# A minibinder against a DUF7832 protein, side chain by side chain

The starting design was a 64-residue minibinder that set two helices and a short loop against a DUF7832 domain-containing protein from Parenemella sanctibonifatiensis. All structures and changes in binding described here were predicted, and none was measured.

Target sequence: MTSKFDDMDWHLGGDDFPDDLPEEAAATHIGMYFTWLVERGLVGEDLVREHGAALDQVRSGQLRGSGFIVDQCDGQLLAQYLTEVGAAFTEHVYDSYLEEYGNWGDPNVNIYALPDNDETYSEVQDLLDSRFAEWDPS

Starting binder: ESLKERFRRVARFYLISFVYTYEVGGEFFVEIRDGDFVYVYRVTEENFEEVLERLREFMRELRR

The two are predicted to dock like this:
């Protein structure tokens, strides 16, 4: 039973987080995943009610998912933020998401340095859409 | 690619707070600080996957 899927603080305190990156870089992979949840309607009603304006900014691209995680979620991806389907899928996929995300960079480039941009998100979206279709074929 | 380099590449997002990697005498170690307990693994080709799975289990424990 999961209460928190990820936390920026876990990465900030890790050996591999570079001193020359801003702290927000610890949230890029979390924010990419969160943006996908928002676009698939897997974010729960309480989050929509409490943070709807910021969620609209994520949907429009005015706010990066990482910015939402930092500013509105205290750097945390909590199971309570998700619908039942969203939480079940995240329980299923999150380990493989991290492992695949970590493989996209050059081995000599720090994984936290992957750009927080639409090109990175396109890879994330393709991966997660494929894994969701395999998991919940309707 | 050395054993250390390969392990760090595969373990990437699992090398978080509470997890430390280091070399002593040319041997590669992974240390997990789980509350009051410290677990230390000397990583070899034989136990590579087992140590990696221990990191996955630790992250799953943090998620609870």
């Amino acid at each position: 039973m999961t209460s928190k899927f990820d936390d920026m603080d876990w990465h900030l305190g890790g050996d591999d987080f570079p001193d020359d990156l801003p702290e927000e870089a610890a949230a890029t992979h979390i924010g990419m995943y969160f943006t996908w949840l928002v676009e698939r309607g897997l974010v729960g009603e309480d989050l929509v009610r409490e943070h709807g304006a910021a969620l609209d900014q994520v949907r429009s691209g005015q706010l990066r998912g990482s910015g939402f995680i930092v500013d509105q979620c205290d750097g945390q991806l909590l199971a309570q933020y998700l619908t039942e389907v969203g939480a079940a899928f995240t329980e299923h996929v999150y380990d493989s998401y991290l492992e695949e995300y970590g493989n996209w960079g050059d081995p000599n480039v720090n994984i936290y340095a992957l750009p927080d941009n639409d090109e990175t998100y396109s890879e994330v979206q393709d991966l997660l859409d494929s894994r969701f279709a395999e998991w919940d074929p309707s | 690619e050395s054993l250390k380099e390969r392990f760090r590449r595969v373990a990437r997002f699992y090398l978080i707070s509470f997890v430390y990697t280091y070399e002593v005498g040319g041997e590669f170690f992974v240390e997990i600080r789980d509350g009051d307990f410290v677990y230390v693994y000397r990583v070899t080709e034989e136990n590579f996957e087992e140590v990696l799975e221990r990191l996955r289990e630790f992250m799953r424990e943090l998620r609870r």

From the binder's first helix, Phe13 reached into a pocket lined by the target's His11, His29, Leu98, Tyr101, Ile111 and Tyr112. In the loop that followed, Ile16 and Ser17 lay against the target's Trp10. The binder's second helix approached that tryptophan with Leu62 and Arg63, and its tail hydrogen-bonded to the target's N-terminal backbone. Binder Arg8, Arg56 and Arg60 formed salt bridges with target Asp16, Glu99 and Asp95, respectively.

Each variant was made from the working design, the best found up to that point, and compared with it.

## The loop and the first strand

I16E was predicted to destabilize the complex severely. The binder's isoleucine had rested on the target's Trp10, and the glutamate still reached that ring as well as neighbouring His11. Binder Phe18 moved against Trp10, while Ser17 lost its contact with the ring and its hydrogen bond to the target's Asp9 backbone. The likely problem was chemical: a carboxylate is costly to shield from water, especially on an already acidic target.

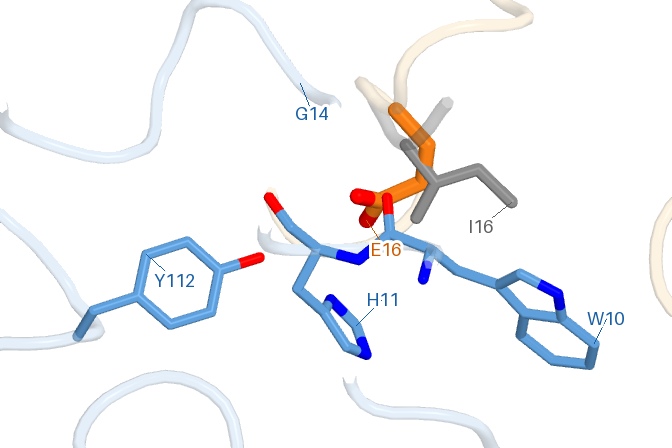
I16E beside the target's Trp10, His11, Gly14 and Tyr112, with the old side chain in gray, the new one in orange and target residues in blue. Each close-up shows one of several predicted models, with close polar atoms joined by dashes; the text goes by what most predictions agree on, which may be fewer bonds.

The pair R9S+I16E was expected to be a much weaker binder. It could not be placed reliably on the target, leaving no new contacts to interpret. Binder Arg9 had made no consistent contact, and the glutamate had been damaging alone, so I16E may have been explanation enough.

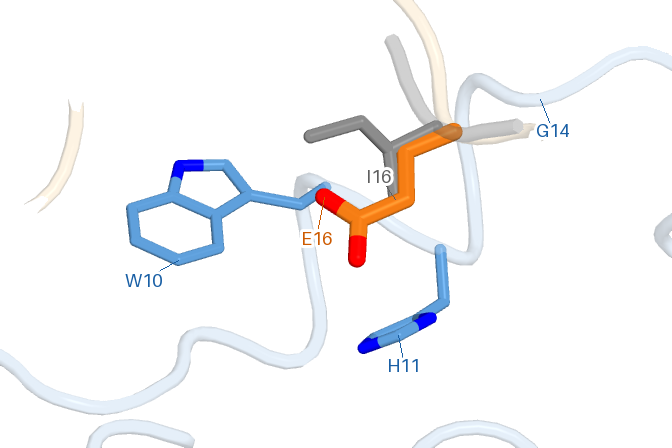
I16E, from R9S+I16E, near the target's Trp10, His11 and Gly14.

With L15V+I16K, binding was predicted to be badly impaired, and the binder's position was again uncertain. Its Leu15 had only grazed the target's Gly14, Asp15 and Asp16, whereas Ile16 had sat against Trp10. Position 16 may have suited a positive charge no better than a negative one, although the valine could have contributed.

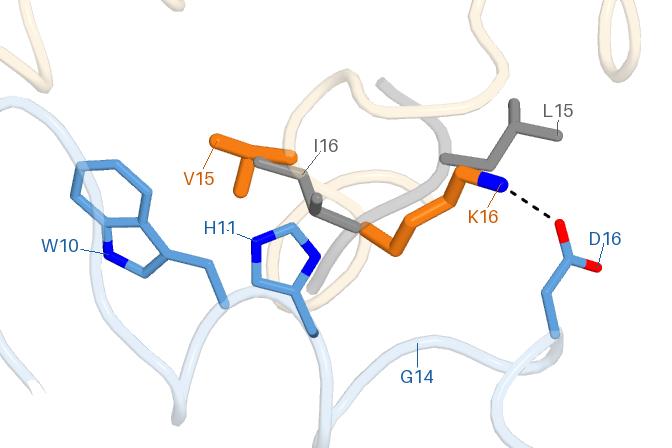
L15V+I16K with the target's Trp10, His11, Gly14 and Asp16.

Y20R left predicted binding essentially unchanged. The tyrosine, on the binder's first strand, had just brushed the target's Asp15, and the arginine did the same without forming a salt bridge. Binder Ser17 lost its hydrogen bonds to the backbone oxygen or nitrogen atoms of target Asp9 and Trp10 while keeping its main-chain link to Trp10, at no evident cost. Simply placing a positive charge near an acid had brought no benefit.

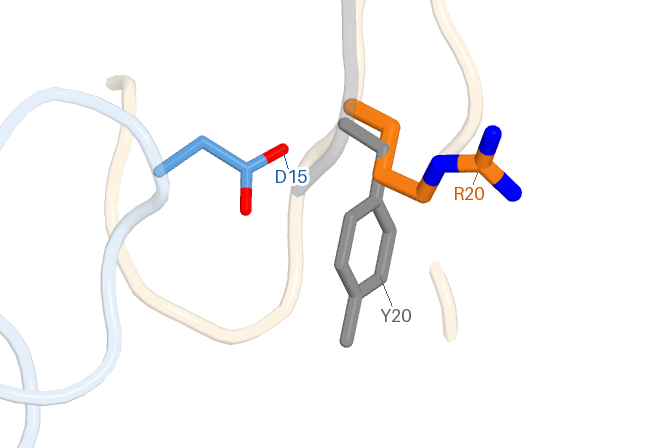
Y20R next to the target's Asp15.

A large destabilization of the complex was predicted for I16W+R64I. Tryptophan at binder position 16 spread beyond the target's Trp10 to His11 and Leu98, and the terminal isoleucine kept the backbone hydrogen bond to target Ser3. Binder Arg12 also gained a bond to the target's Val109 backbone, and binder Phe18 met Trp10. These added contacts did not explain the result. The indole may have been too bulky, but its effect could not be separated from that of R64I.

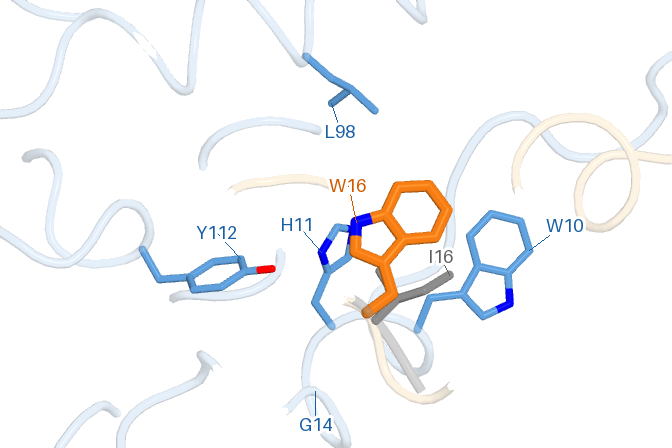
I16W, from I16W+R64I, among the target's Trp10, His11, Gly14, Leu98 and Tyr112.

F13T+I16Y was expected to bind far more weakly, and no dependable binding arrangement emerged. Threonine is small and partly polar, so it probably could not fill the pocket that binder Phe13 had occupied. The tyrosine meanwhile put a large ring where Ile16 had met the target's Trp10. Either substitution could have been responsible.

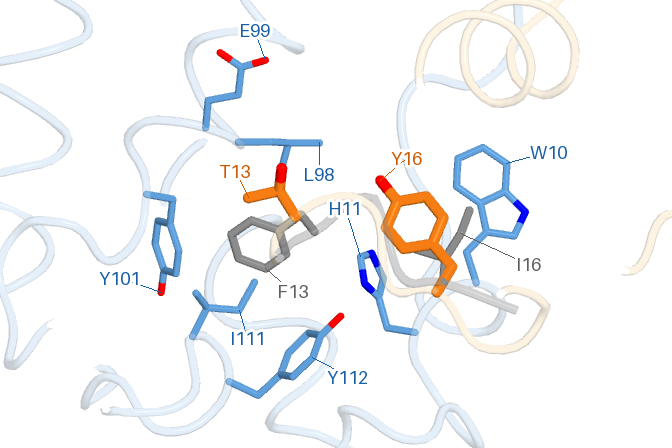
F13T+I16Y with the target's Trp10, His11, Leu98, Tyr101, Ile111 and Tyr112.

## Facing Asp95 and Glu99 on the target

Y14P was predicted to impair binding heavily, and the model could not settle on a placement. Binder Tyr14 had hydrogen-bonded to the target's Asp95 and Glu99 while lying against the latter. Proline has no hydroxyl for those bonds and no backbone NH to support a helix. It may therefore have both removed the contacts and distorted the turn carrying Phe13.

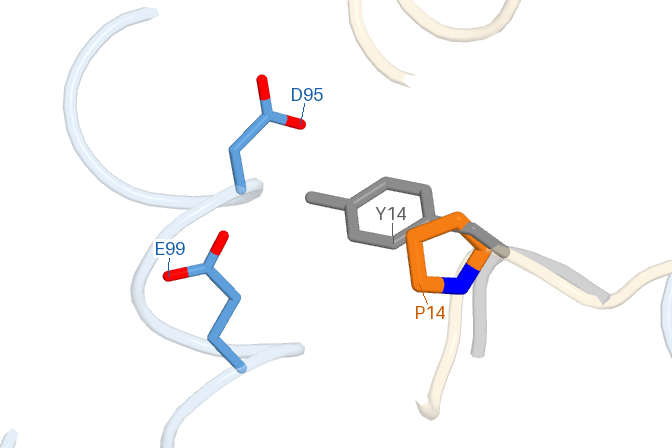
Y14P opposite the target's Asp95 and Glu99.

For R56E+R64I, the prediction was a strongly destabilized complex with no trustworthy geometry. Arg56, on the binder's second helix, had formed a salt bridge with the target's Glu99, so the substitution set one acid opposite another. Repulsion was a plausible cause, since Arg64 had bonded to target Ser3 only through its backbone, but neither substitution was tested alone.

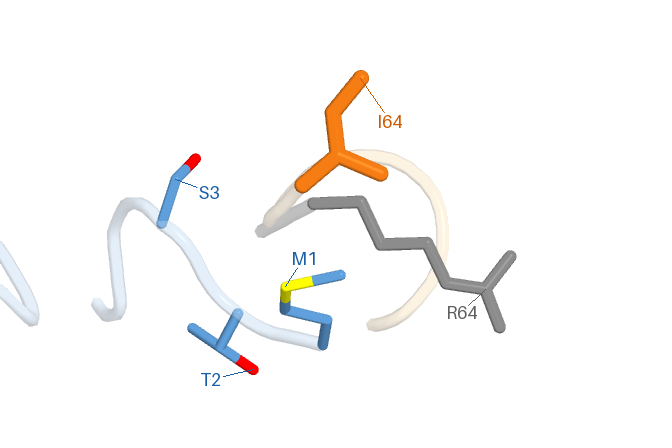
R64I near the target's Met1, Thr2 and Ser3, with the R56E+R64I variant laid onto the earlier design's pose.

R60Y made no appreciable difference to the predicted stability of the complex. The binder gave up this arginine's salt bridge with the target's Asp95, and the tyrosine only skimmed target Glu91. Binder Tyr14 also stopped leaning on the target's Glu99. The bridge seemed dispensable, perhaps because binder Arg63 paired with Asp95 too.

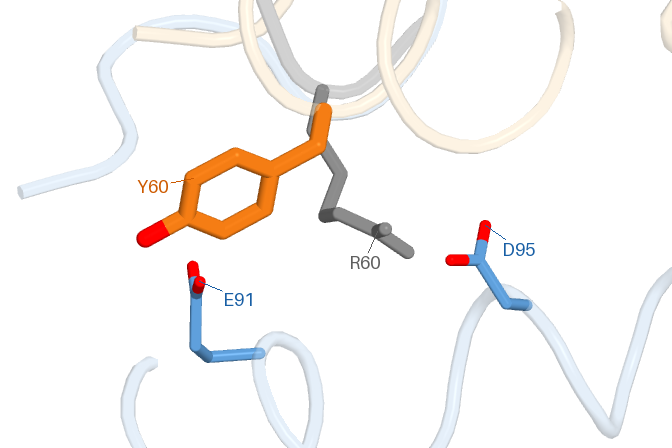
R60Y beside the target's Glu91 and Asp95.

## The first helix and its surroundings

F13N was expected to be a weaker binder. Where the phenylalanine had touched the whole pocket lining, the asparagine reached only the target's Leu98, lying against it and hydrogen-bonding to its backbone. Binder Arg12 came away from target Ile111, and binder Tyr14 from Glu99. A new salt bridge between binder Arg8 and target Asp15 did not make up the difference, which suggested that the pocket needed nonpolar filling more than a polar partner.

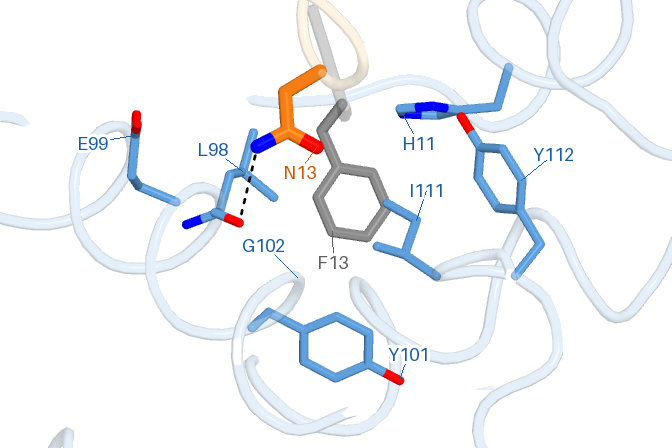
F13N among the target's His11, Leu98, Tyr101, Ile111 and Tyr112.

Y20H was predicted neither to improve nor to impair binding noticeably. The histidine turned a glancing contact with the target's Asp15 into a hydrogen bond. At the same time, binder Ser17 lost hydrogen bonds to the backbone of target Asp9 and Trp10, along with its contact with the ring. The changes may have cancelled, or a bond at this edge may have been worth little in competition with water.

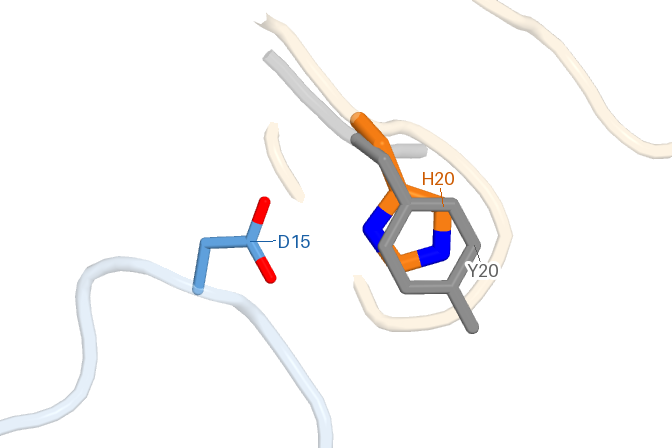
Y20H next to the target's Asp15.

The combination F13I+M59E was predicted to destabilize the complex greatly, and its docking was unresolved. Isoleucine kept binder position 13 hydrophobic, but it branches close to the backbone and might have fitted the pocket poorly. Binder Met59 had lightly touched the target's Trp10, so the glutamate also brought a charge near that ring. The two effects could not be told apart.

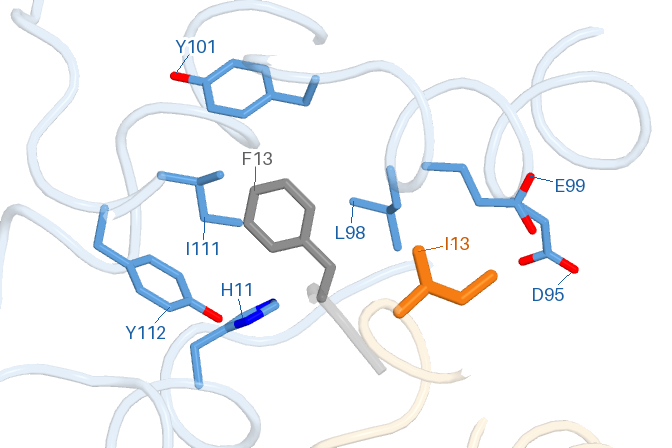
F13I, from F13I+M59E, with the target's His11, Leu98, Tyr101, Ile111 and Tyr112.

Y14P+R56E was expected to be a far weaker binder, again without a credible placement. It removed the side chains of binder Tyr14 and Arg56, both partners of the target's Glu99. Because the proline alone had caused a large predicted loss, the variant said little about the charge reversal.

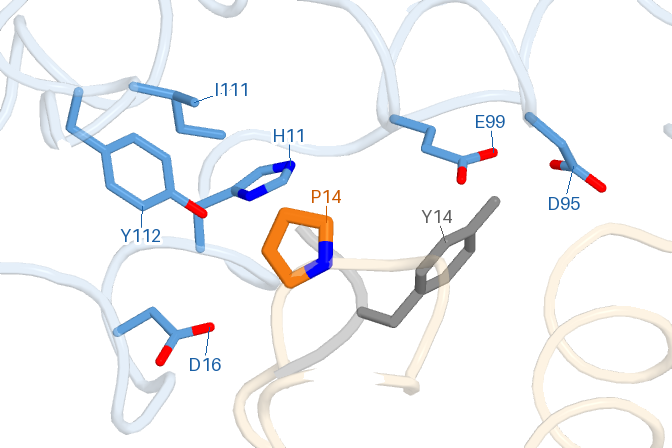
Y14P, from Y14P+R56E, with the target's Asp95, Glu99 and nearby residues.

Predicted binding held roughly steady with R12Q. The binder's arginine had lain across the target's Gly102 and Ile111 and hydrogen-bonded to the Gly102 backbone. Glutamine kept only the Ile111 contact, and binder Ser17 lost its bond to target Asp9. Neither the charge nor the hydrogen bond at position 12 appeared essential.

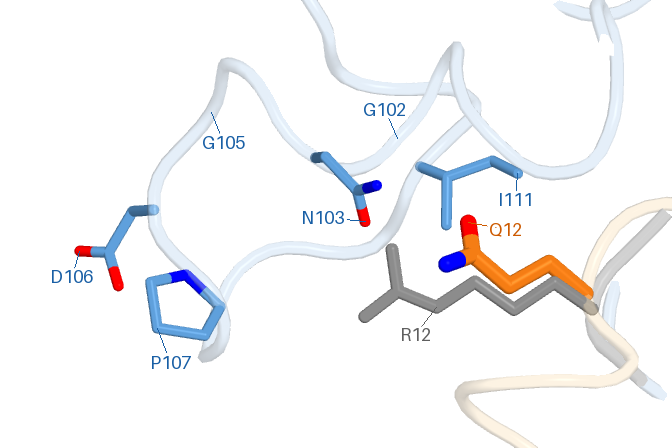
R12Q near the target's Gly102, Asn103 and Ile111.

F13L was predicted to stabilize the complex, and it became the working design. The leucine kept contact with the target's His29, Leu98, Tyr101 and Tyr112 but let go of His11 and Ile111. Around it, binder Tyr14 settled against target Leu98, Ile16 reached His11, and Arg12 hydrogen-bonded to the Val109 backbone. Binder Ser17 lost its Asp9 bond and its contact with the Trp10 ring. A smaller side chain that was still nonpolar may have let the helix seat more comfortably.

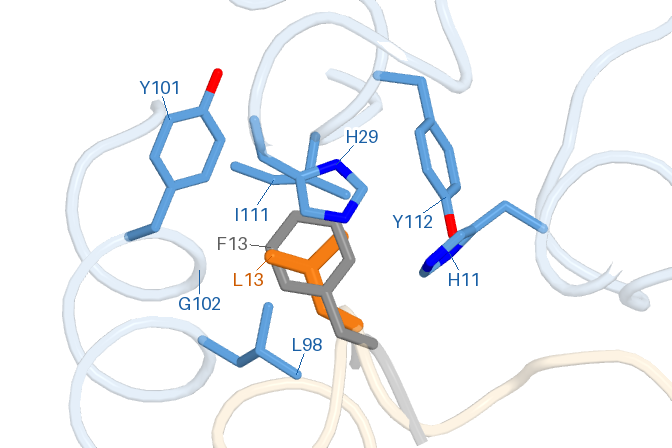
F13L among the target's His11, His29, Leu98, Tyr101, Ile111 and Tyr112.

Added to the Leu13 design, R12K was expected to bind about equally well and was not kept. The lysine traded arginine's bonds to the target's Gly102 and Val109 backbone for bonds to Asn103 and the backbone of Glu99 and Tyr101, while staying against Ile111. Binder Tyr14 switched its hydrogen bond from target Glu99 to Asp95, and binder Leu13 and Ser17 regained contact with His11 and Trp10, respectively. The polar partners of position 12 seemed interchangeable.

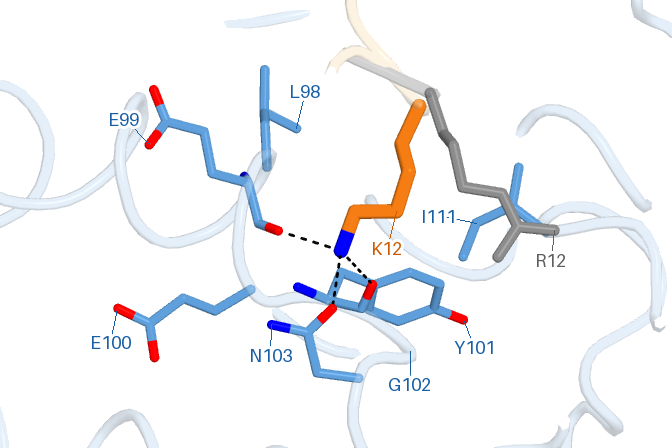
R12K with the target's Glu99, Tyr101, Gly102, Asn103 and Ile111.

## The binder's tail and first helix together

R12W+R64L was predicted to improve binding, and both substitutions joined Leu13 in the working design. The tryptophan gave up arginine's hydrogen bonds and lay across the target's Gly105, Asn110 and Ile111. The terminal leucine kept the backbone bond to target Ser3 and added contact with Met1. Binder Val10, Leu13 and Met59 also closed onto target Glu99, His11 and Trp10, respectively, while binder Leu15 left Asp16. Broader nonpolar contact was a reasonable explanation, though neither substitution could be credited individually.

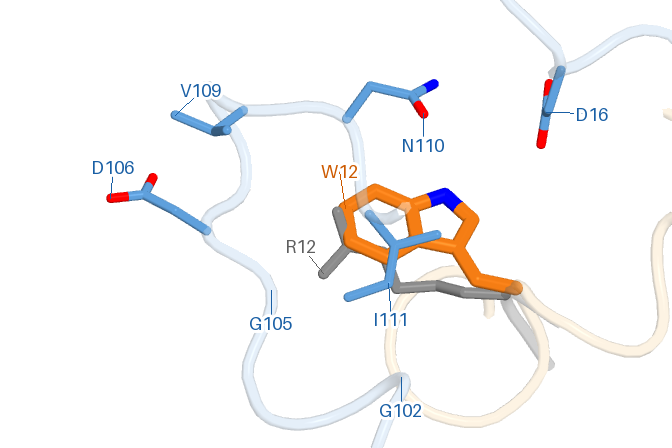
R12W, from R12W+R64L, beside the target's Gly105, Asn110 and Ile111.

R8L+R63K was expected to be a much weaker binder than this new working design. Leucine at binder position 8 lost the salt bridge to the target's Asp16 and found no lasting replacement. Lys63 preserved the backbone bonds to target Ser3 and Lys4, the Trp10 contact and the Asp95 salt bridge. However, it no longer lay against Lys4 and Phe5 or hydrogen-bonded to the Phe5 backbone, roles better suited to arginine's flat guanidinium group. The binder shifted, with its Val10, Trp12 and Leu13 parting from target Glu99, Asn110 and His11. The loss of either arginine could have driven the result.

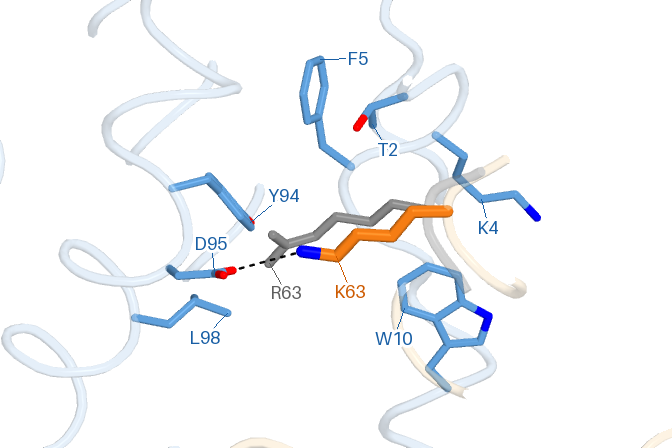
R63K, from R8L+R63K, with the target's Lys4, Phe5, Trp10 and Asp95.

I16Y+L64R was predicted to impair binding sharply. The tyrosine touched the target's Trp10 and His11, as isoleucine had, while the restored arginine kept the Ser3 bond but lost Met1. Binder Trp12 moved off target Asn110 and onto Tyr101, Gly102 and Tyr112. Binder Leu13 lost Tyr101, and Val10 lost Glu99. A bulky ring at position 16 may have unsettled the neighbouring helix, although the reversion at position 64 could also have mattered.

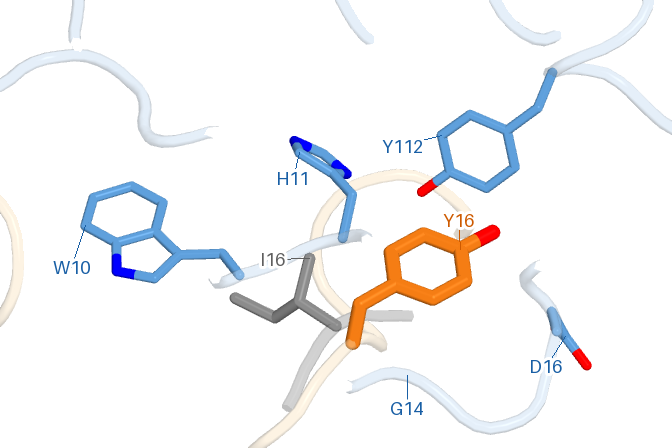
I16Y, from I16Y+L64R, near the target's Trp10, His11, Gly14 and Tyr112.

## The whole interface

The best design overall carried R12W+F13L+R64L. It was expected to be a stronger binder than the starting design, and its interface was modelled with confidence.

Final binder: ESLKERFRRVAWLYLISFVYTYEVGGEFFVEIRDGDFVYVYRVTEENFEEVLERLREFMRELRL

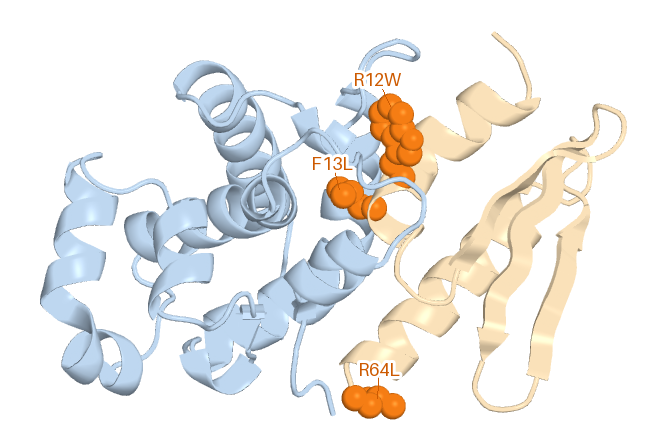
The final complex, with the target in pale blue, the binder in pale orange and the side chains that differ from the start as orange spheres.

The predictions favored a nonpolar centre for this interface. At binder position 13, in the pocket around the target's Leu98, Tyr101 and Tyr112, leucine did better than phenylalanine, and asparagine did worse. Threonine and isoleucine appeared there only in pairs, both of which fared badly. Against the target's Trp10 and His11, the safest choice was the compact Ile16. Every variant with a charged or aromatic residue there had much weaker predicted binding, though only glutamate was tested alone.

Around that centre, the models favored binder Trp12 and Leu64 as a pair, covering the target's Ile111 and Met1. They supported keeping Tyr14 beside the target's Asp95 and Glu99 and avoiding proline in its place. Evidence from paired substitutions also argued for retaining binder Arg8, Arg56 and Arg63, and against putting acids at positions 56 and 59. Binder positions 20 and 60 tolerated the replacements tried, as did position 12 among polar residues. Overall, the predictions favored well-fitted hydrophobic side chains bordered by basic ones facing the target's acids, while an extra hydrogen bond at the rim offered little.